Interviewer: The target is a bacterial DUF6794 domain-containing protein, with this sequence: MVDWNYPRTVDQAVERLISDLSLKDRVYVANLAREDLYLIHISLRSHIGQELGLWSGNKDLIESCRVMSGSPELRADQCPAVILEALWKKLRETHTLREVENKGFRQCGQ

The starting nanobody, numbered sequentially along its chain, is: QVQLQESGGGLVQAGGSLRLSCAASGNINVSQFRGWYRQAPGKEREFVAAIFYRGSTNYADSVKGRFTISRDNAKNTVYLQMNSLKPEDTAVYYCASNLLRYWGQGTQVTVSS

The two are predicted to dock like this:
């Protein structure tokens, strides 16, 4: 079984997911409060499972999720939540990148 | 302002087909996430299908093989082709954008046995 191009770590998975989001979607996610994270879980869970091979036995990524969450029994169907929290945290860290891009639009008005 | 408008709903017999459209206006980029969700009476809204910025697609298990999401960038429109319709597909179908930030008004799909 060869899973050509599947990410093998949560960090790699997050970078792949960011590449699938427009700038507007990245900004939206970065500004979500923690209590609103369920919105991105609802919209992205199926994509994460399919795109990252979680439903197809991507054992390396599942193990990365287990290490990150501290949950050695974590099932594949629980991994999207770990990855989405990492995505959210990463996008919040790139707040400075978002400010740099916004400064490129001197005063867009909207 | 962003507006999403669904169309194409209606009454159809089981085994039939419908094509829903979601036209977007305003500052929506056609490459943004677009998804279809549905809500039957007394049920929570559930995921049906999505198309992502780079064009990948995902489907709920209950509709895989029967429904197809696609987009037409020139018309700023996303479609949901629904084939082999079943009575359990009866619901109001909603289009959503920006990871559920923007929603359409919904279009009723009713599948009679």
């Amino acid at each position: 079984m060869v899973d050509w191009n599947y990410p093998r770590t949560v960090d790699q998975a997050v970078e792949r997911l960011i590449s699938d989001l427009s700038l507007k979607d990245r900004v939206y996610v970065a500004n979500l409060a923690r209590e609103d994270l369920y919105l991105i879980h609802i919209s992205l869970r199926s994509h994460i499972g399919q795109e990252l091979g979680l439903w197809s036995g991507n054992k390396d990524l599942i193990e990365s999720c287990r290490v990150m969450s501290g949950s050695p029994e974590l099932r594949a169907d629980q991994c999207p939540a770990v990855i989405l929290e990492a995505l959210w945290k990463k996008l919040r860290e790139t707040h400075t990148l978002r400010e740099v891009e916004n400064k490129g639009f001197r005063q867009c008005g909207q | 302002q962003v507006q999403l408008q669904e169309s194409g709903g209606g009454l159809v017999q089981a085994g039939g087909s419908l094509r829903l459209s979601c036209a977007a206006s305003g500052n929506i980029n056609v490459s943004q996430f677009r998804g279809w969700y549905r809500q039957a009476p007394g049920k929570e809204r559930e995921f049906v299908a999505a198309i992502f910025y780079r064009g990948s697609t995902n489907y709920a298990d209950s509709v895989k093989g029967r429904f197809t999401i696609s987009r037409d960038n020139a018309k700023n429109t996303v479609y949901l082709q629904m084939n082999s319709l079943k009575p359990e597909d009866t619901a109001v179908y909603y289009c959503a954008s920006n990871l559920l930030r923007y929603w359409g008004q919904g279009t009723q799909v009713t599948v009679s046995s």

Designer: Every structure here is computed, and each verdict on binding comes from assessing those models, with nothing measured.

Interviewer: What does N27Y, in CDR1, do?

Designer: Predicted affinity is lower. The binder's Asn27 makes a backbone hydrogen bond to the target's Lys24, but with tyrosine the complex has no reliable pose. Tyrosine has the same backbone atoms, so its ring may disturb how the loop sits.

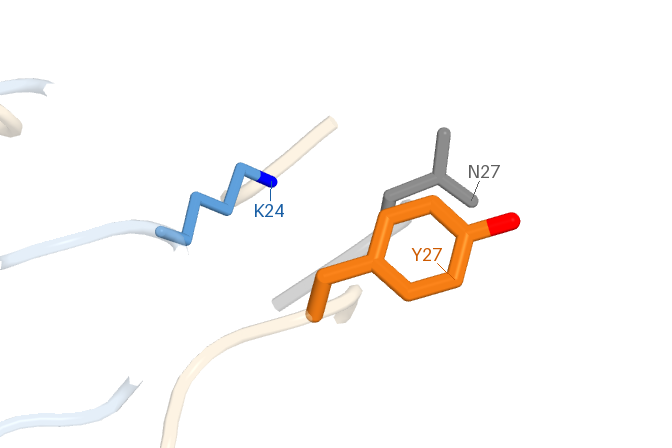
N27Y beside the target's Lys24, with the old side chain gray, the new one orange and target residues blue. These views use one predicted model apiece and draw its polar contacts as dashes; a bond that most other predictions lack is treated as absent in the text.

Interviewer: And Y53F, in CDR2?

Designer: Computed binding goes down. Tyr53 rests against the target's Asp20, Leu21 and Ser22, and the phenylalanine variant cannot be placed with confidence. Only a hydroxyl is removed, so perhaps a wholly nonpolar ring suits this partly polar patch less well.

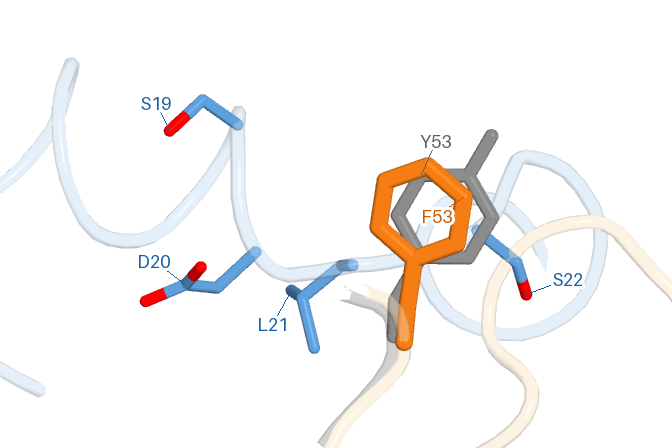
Y53F laid onto the earlier pose, near target residues Ser19 to Ser22.

Interviewer: What about R54H/N98S/L100F, across CDR2 and CDR3?

Designer: That is expected to be a weaker binder. In the incumbent, the best design so far, Arg54 lies against the target's Ser19 and Asp20, Asn98 grazes Lys24, Asp25 and Tyr28, and Leu100 meets Leu39, Ile42 and Ser43. The variant's pose is uncertain, and no single edit can be blamed.

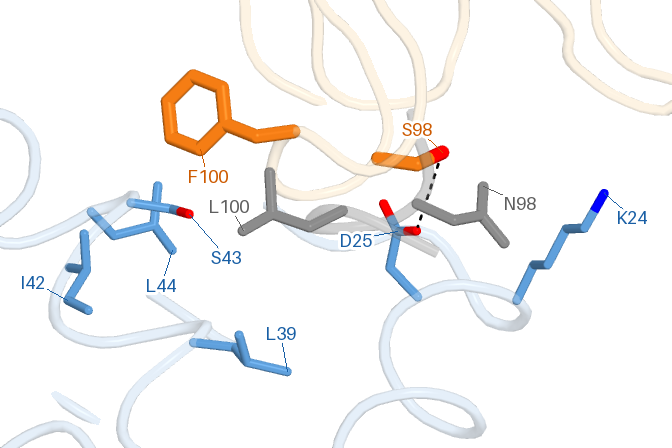
L100F and N98S with the target's Lys24, Asp25, Leu39, Ile42 and Ser43.

Interviewer: How does Y53S fare?

Designer: It is a predicted loss. Serine keeps a hydroxyl but gives up the ring that covers the target's Asp20 to Ser22, and no dependable pose emerges. A hydroxyl alone apparently cannot stand in for tyrosine.

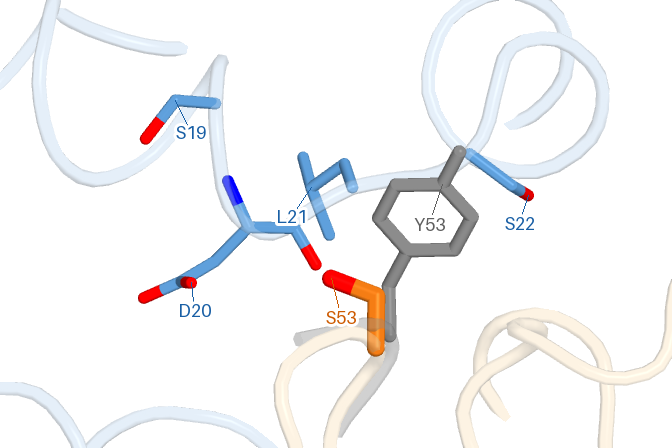
Y53S laid onto the earlier pose, beside target residues Ser19 to Ser22.

Interviewer: Back in CDR1, what about N27L?

Designer: The predicted effect is negative. The model no longer settles on a pose, so the backbone bond to the target's Lys24 is in doubt. Leucine is close to asparagine in size, which suggests that greasiness may be the trouble for both it and tyrosine.

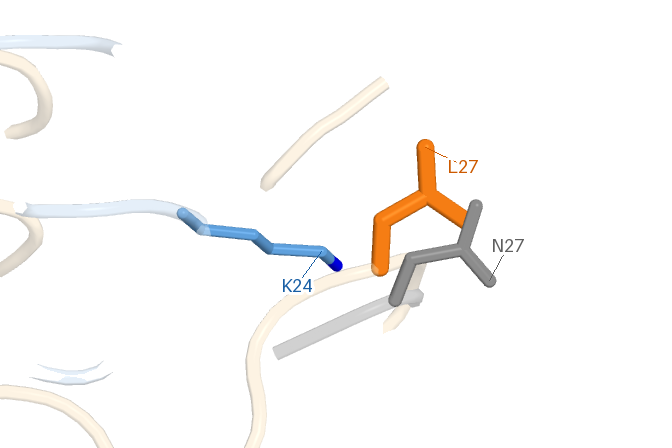
N27L next to the target's Lys24.

Interviewer: What happens with N58Y, in CDR2?

Designer: Predicted affinity falls. Asn58 sits against the target's Ser46 and His47 and hydrogen-bonds to the histidine. Tyrosine may be too bulky so close to that helix, though the pose is too uncertain to show it.

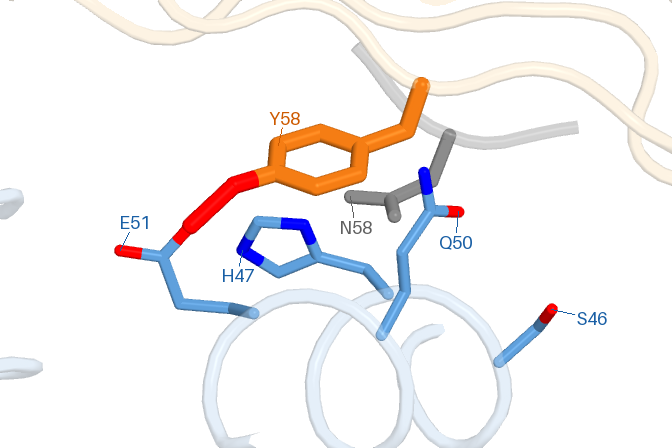
N58Y with the target's Ser46, His47, Gln50 and Glu51.

Interviewer: And S56I, in the same loop?

Designer: It is expected to bind more weakly. Ser56 only brushes the target's Asp20, His47 and Glu51, and the isoleucine variant lacks a convincing pose. A branched hydrocarbon is plausibly a poor neighbour for such polar groups.

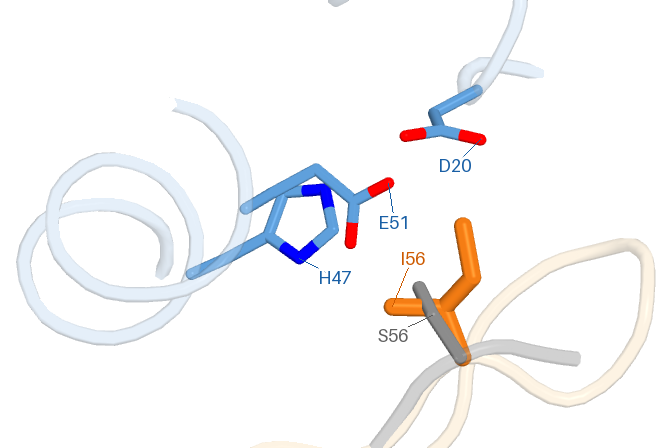
S56I laid onto the earlier pose, near the target's Asp20, His47 and Glu51.

Interviewer: What does F33Q/Y53A/N58S do?

Designer: It brings a large predicted gain and becomes the incumbent. Gln33 keeps the backbone bond to the target's Asp25, without phenylalanine's contact with Ser43. Ala53 still touches Leu21 and Ser22 and adds a backbone-to-backbone hydrogen bond with Asp20. Ser58 stays against Ser46 and His47 but loses the bond to the histidine.

Elsewhere, the binder's Thr57 gains a backbone hydrogen bond to the target's Gln50, and Asn98 bonds to Asp25. Smaller side chains may let the loops settle closer, but the credit belongs to the set.

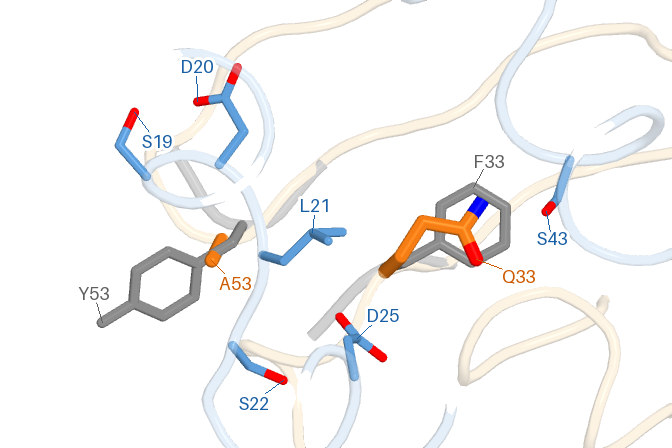
Y53A and F33Q with the target's Asp20, Leu21, Ser22, Asp25 and Ser43.

Interviewer: What about R54G/T57S/S58G, all in CDR2?

Designer: Computed binding drops sharply. Gly54 loses arginine's contact with the target's Ser19, Ser57 lacks the bond to Gln50, and both it and Gly58 merely skim Ser46. The binder shifts: framework residues Tyr37 and Phe47 gain contacts around the target's Ile42 and Ser43, while CDR1 loses bonds to Lys24 and Asp25. Together the edits may leave CDR2 too bare and flexible to anchor it.

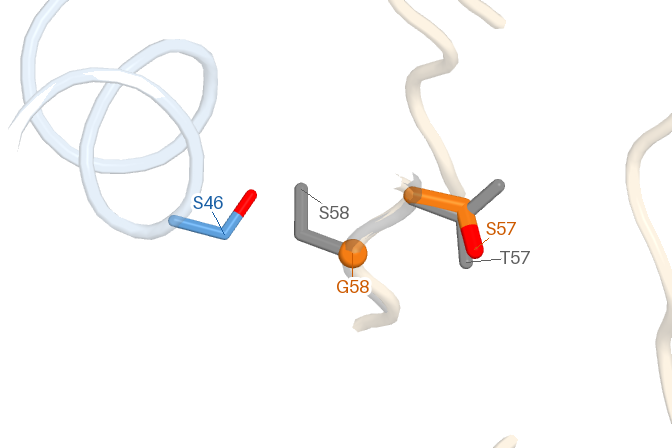
S58G and T57S near the target's Ser46, with the old binder laid onto the new pose.

Interviewer: In CDR3, how does L99G turn out?

Designer: Predicted affinity is far lower. Leu99 nestles among the target's Leu21, Tyr28, Ser43 and Leu44, a largely hydrophobic site between helices. Glycine offers nothing to fill it, and the pose becomes unreliable, so this leucine looks like an anchor.

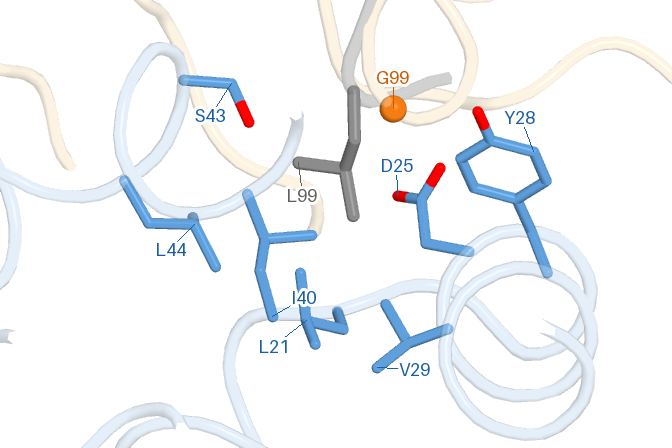
L99G laid onto the earlier pose, among the target's Leu21, Tyr28, Ile40, Ser43 and Leu44.

Interviewer: And R101I?

Designer: That is a large predicted loss. Arg101 lies against the target's Tyr28, and with isoleucine no clear pose is found. Arginine's flat, charged tip can sit on an aromatic ring in a way that a short, branched side chain cannot, which may explain it.

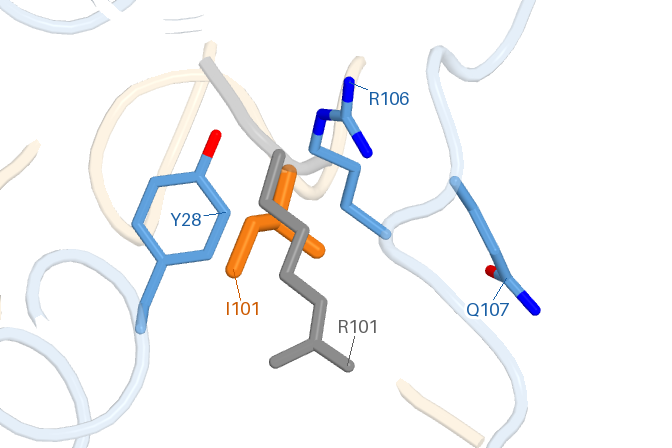
R101I with the target's Tyr28, Arg106 and Gln107.

Interviewer: What does R54Y do?

Designer: Computed binding goes down. Tyr54 hardly reaches the target's Ser19, where arginine rests. The backbone bond to Gln50 passes from the binder's Thr57 to Tyr59, and Leu99 loses touch with the target's Leu21. The rigid ring seems to fit this edge less well than a flexible chain.

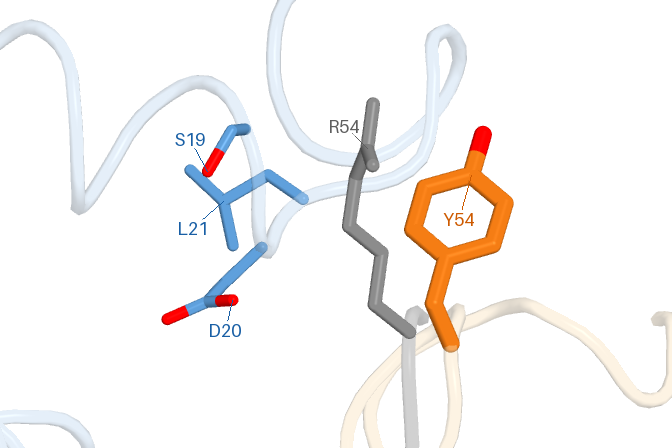
R54Y beside the target's Ser19, Asp20 and Leu21.

Interviewer: How about F52Y/R54S/L99F?

Designer: It is expected to be a much weaker binder, with no trustworthy pose. Phe52 normally meets the target's Leu21, Leu44 and His47, where an added hydroxyl could be awkward to bury. Serine shortens the reach toward Ser19, and phenylalanine could crowd Leu99's site. Any of these might contribute.

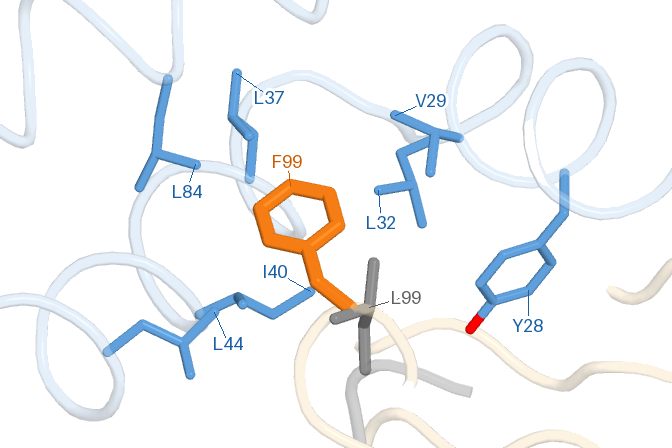
L99F among target residues including Tyr28, Val29, Ile40 and Leu44.

Interviewer: And R54G on its own?

Designer: The predicted effect is strongly negative. Glycine removes the side chain that touches the target's Ser19, and the pose is no longer secure. That modest contact hardly explains so large a fall. Arginine's charge near the target's Asp20, or glycine's flexibility, may also matter.

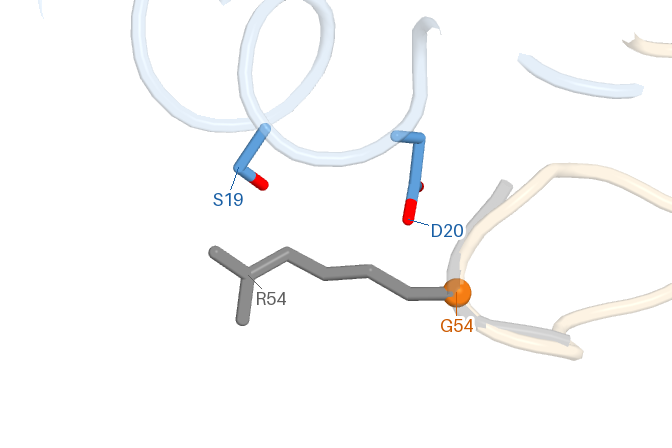
R54G laid onto the earlier pose, near the target's Ser19 and Asp20.

Interviewer: What happens with N27K?

Designer: Predicted affinity is about the same, and the incumbent stays. Lys27 keeps the backbone bond to the target's Lys24. A polar side chain may be all that is needed, although tyrosine and leucine appear only on the starting design, so the comparison is imperfect.

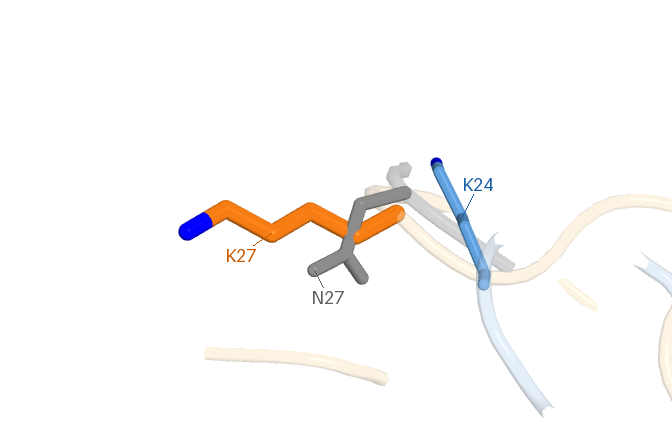
N27K beside the target's Lys24.

Interviewer: What about L100G?

Designer: Computed binding goes up, and this becomes the incumbent. Leu100's contacts with the target's Leu39, Ile42 and Ser43 shrink to a faint touch on Ser43, and Asn98 leaves Tyr28. However, the framework's Tyr37 now presses against Ile42 and Ser43 and hydrogen-bonds to the serine. Removing leucine appears to make room for a better partner to that helix.

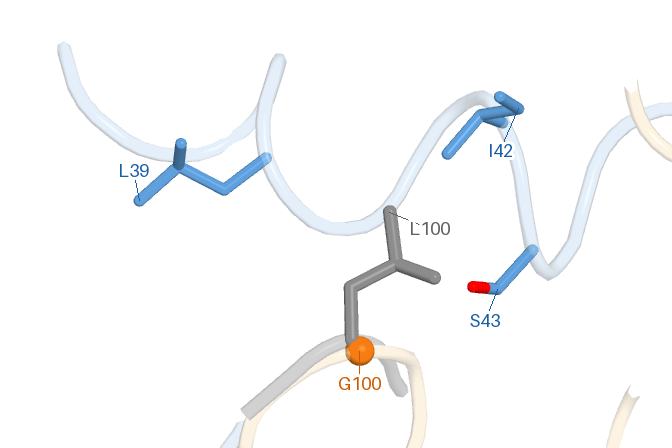
L100G with the target's Leu39, Ile42 and Ser43.

Interviewer: How does N98D fare?

Designer: Predicted affinity is lower. Asn98 hydrogen-bonds to the target's Asp25 and to the backbone of Lys24. Aspartate forms a salt bridge with Lys24 but puts a negative charge close to Asp25. Repulsion and the loss of the amide donor probably outweigh that bridge, even with new contacts from the binder's Ser56 to Asp20 and Leu99 to Asp25.

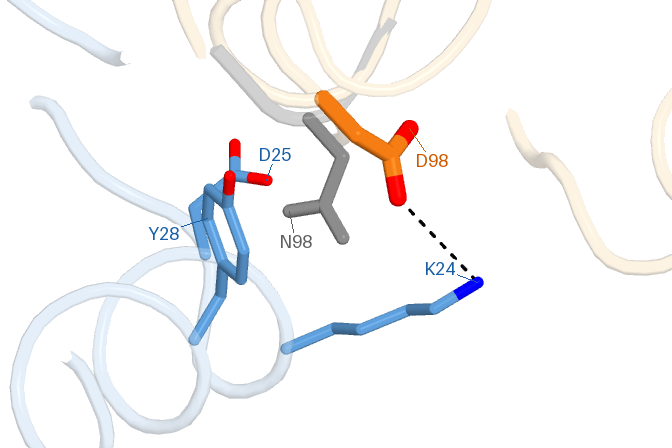
N98D near the target's Lys24, Asp25 and Tyr28.

Interviewer: And Q33F/A53G/S58N?

Designer: The predicted loss is large. Phe33 regains contact with the target's Ser43 and Asn58 its bond to His47, but Gly53 loses the backbone bond with Asp20 and the snug fit on Leu21 and Ser22. The binder's Asn98 also loses its bonds to Lys24 and Asp25, and Phe52 leaves Leu21. Those losses seem to dominate the added contacts, though the edits cannot be separated.

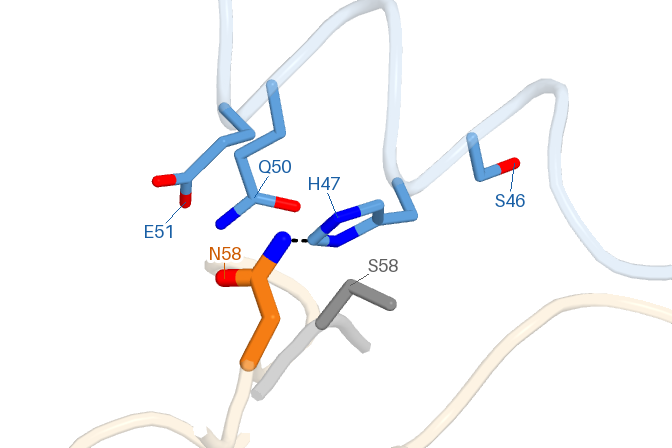
S58N with the target's Ser46, His47, Gln50 and Glu51.

Interviewer: What does S31D, in CDR1, do?

Designer: It is expected to be a stronger binder and is carried forward. Ser31 only grazes the target's Ser22 and Asp25, whereas Asp31 sits against Ser22. The binder's Asn29 gains contact with Lys24 and Asn98 with Tyr28, while Leu99 loses its contact with Leu21 and a backbone bond to Ser43. CDR1 may seat better, but no salt bridge appears, and these trades only partly explain the result.

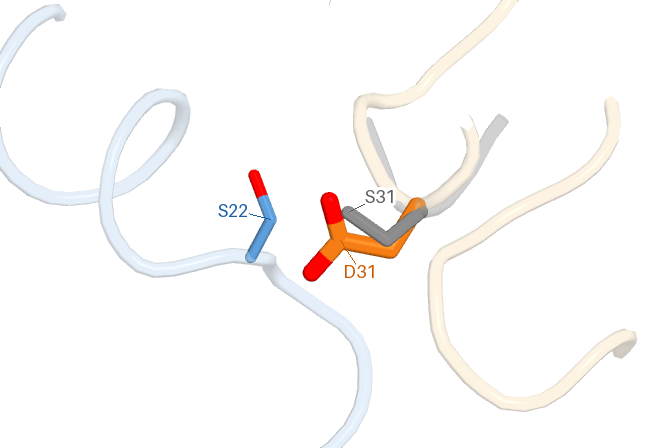
S31D next to the target's Ser22.

Interviewer: Which design is best overall?

Designer: The one carrying S31D/F33Q/Y53A/N58S/L100G, with a confidently modelled interface and predicted affinity far above the start. Its sequence is: QVQLQESGGGLVQAGGSLRLSCAASGNINVDQQRGWYRQAPGKEREFVAAIFARGSTSYADSVKGRFTISRDNAKNTVYLQMNSLKPEDTAVYYCASNLGRYWGQGTQVTVSS

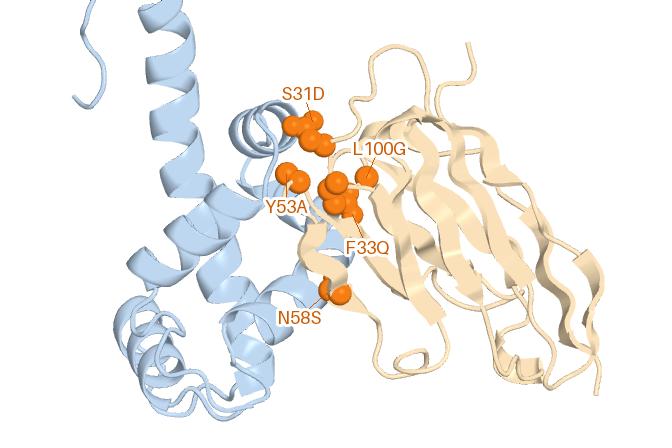
The whole final complex, with the target pale blue, the binder pale orange and side chains that differ from the start as orange spheres.

Interviewer: So what does this target want from a binder?

Designer: The predictions favor a hydrophobic centre with a close-fitting polar rim. In the centre, the binder's Leu99 fills the site by the target's Tyr28, Ile40 and Leu44, Phe52 covers Leu21, Leu44 and His47, and Arg101 lies on Tyr28. Glycine at 100 appears to let Tyr37 reach the target's Ile42 and Ser43.

Around the rim, they favor Arg54 by the target's Ser19, Asp31 by Ser22, a neutral amide at 98 for Lys24 and Asp25, and a polar residue at 27. Gln33, Ala53 and Ser58 are favored as a set, alongside backbone bonds to the target's Asp20, Asp25 and Gln50. They disfavor greasy or bulky replacements at binder positions 27, 56 and 58, a negative charge at 98, and stripping away the side chains of Arg54 or Leu99.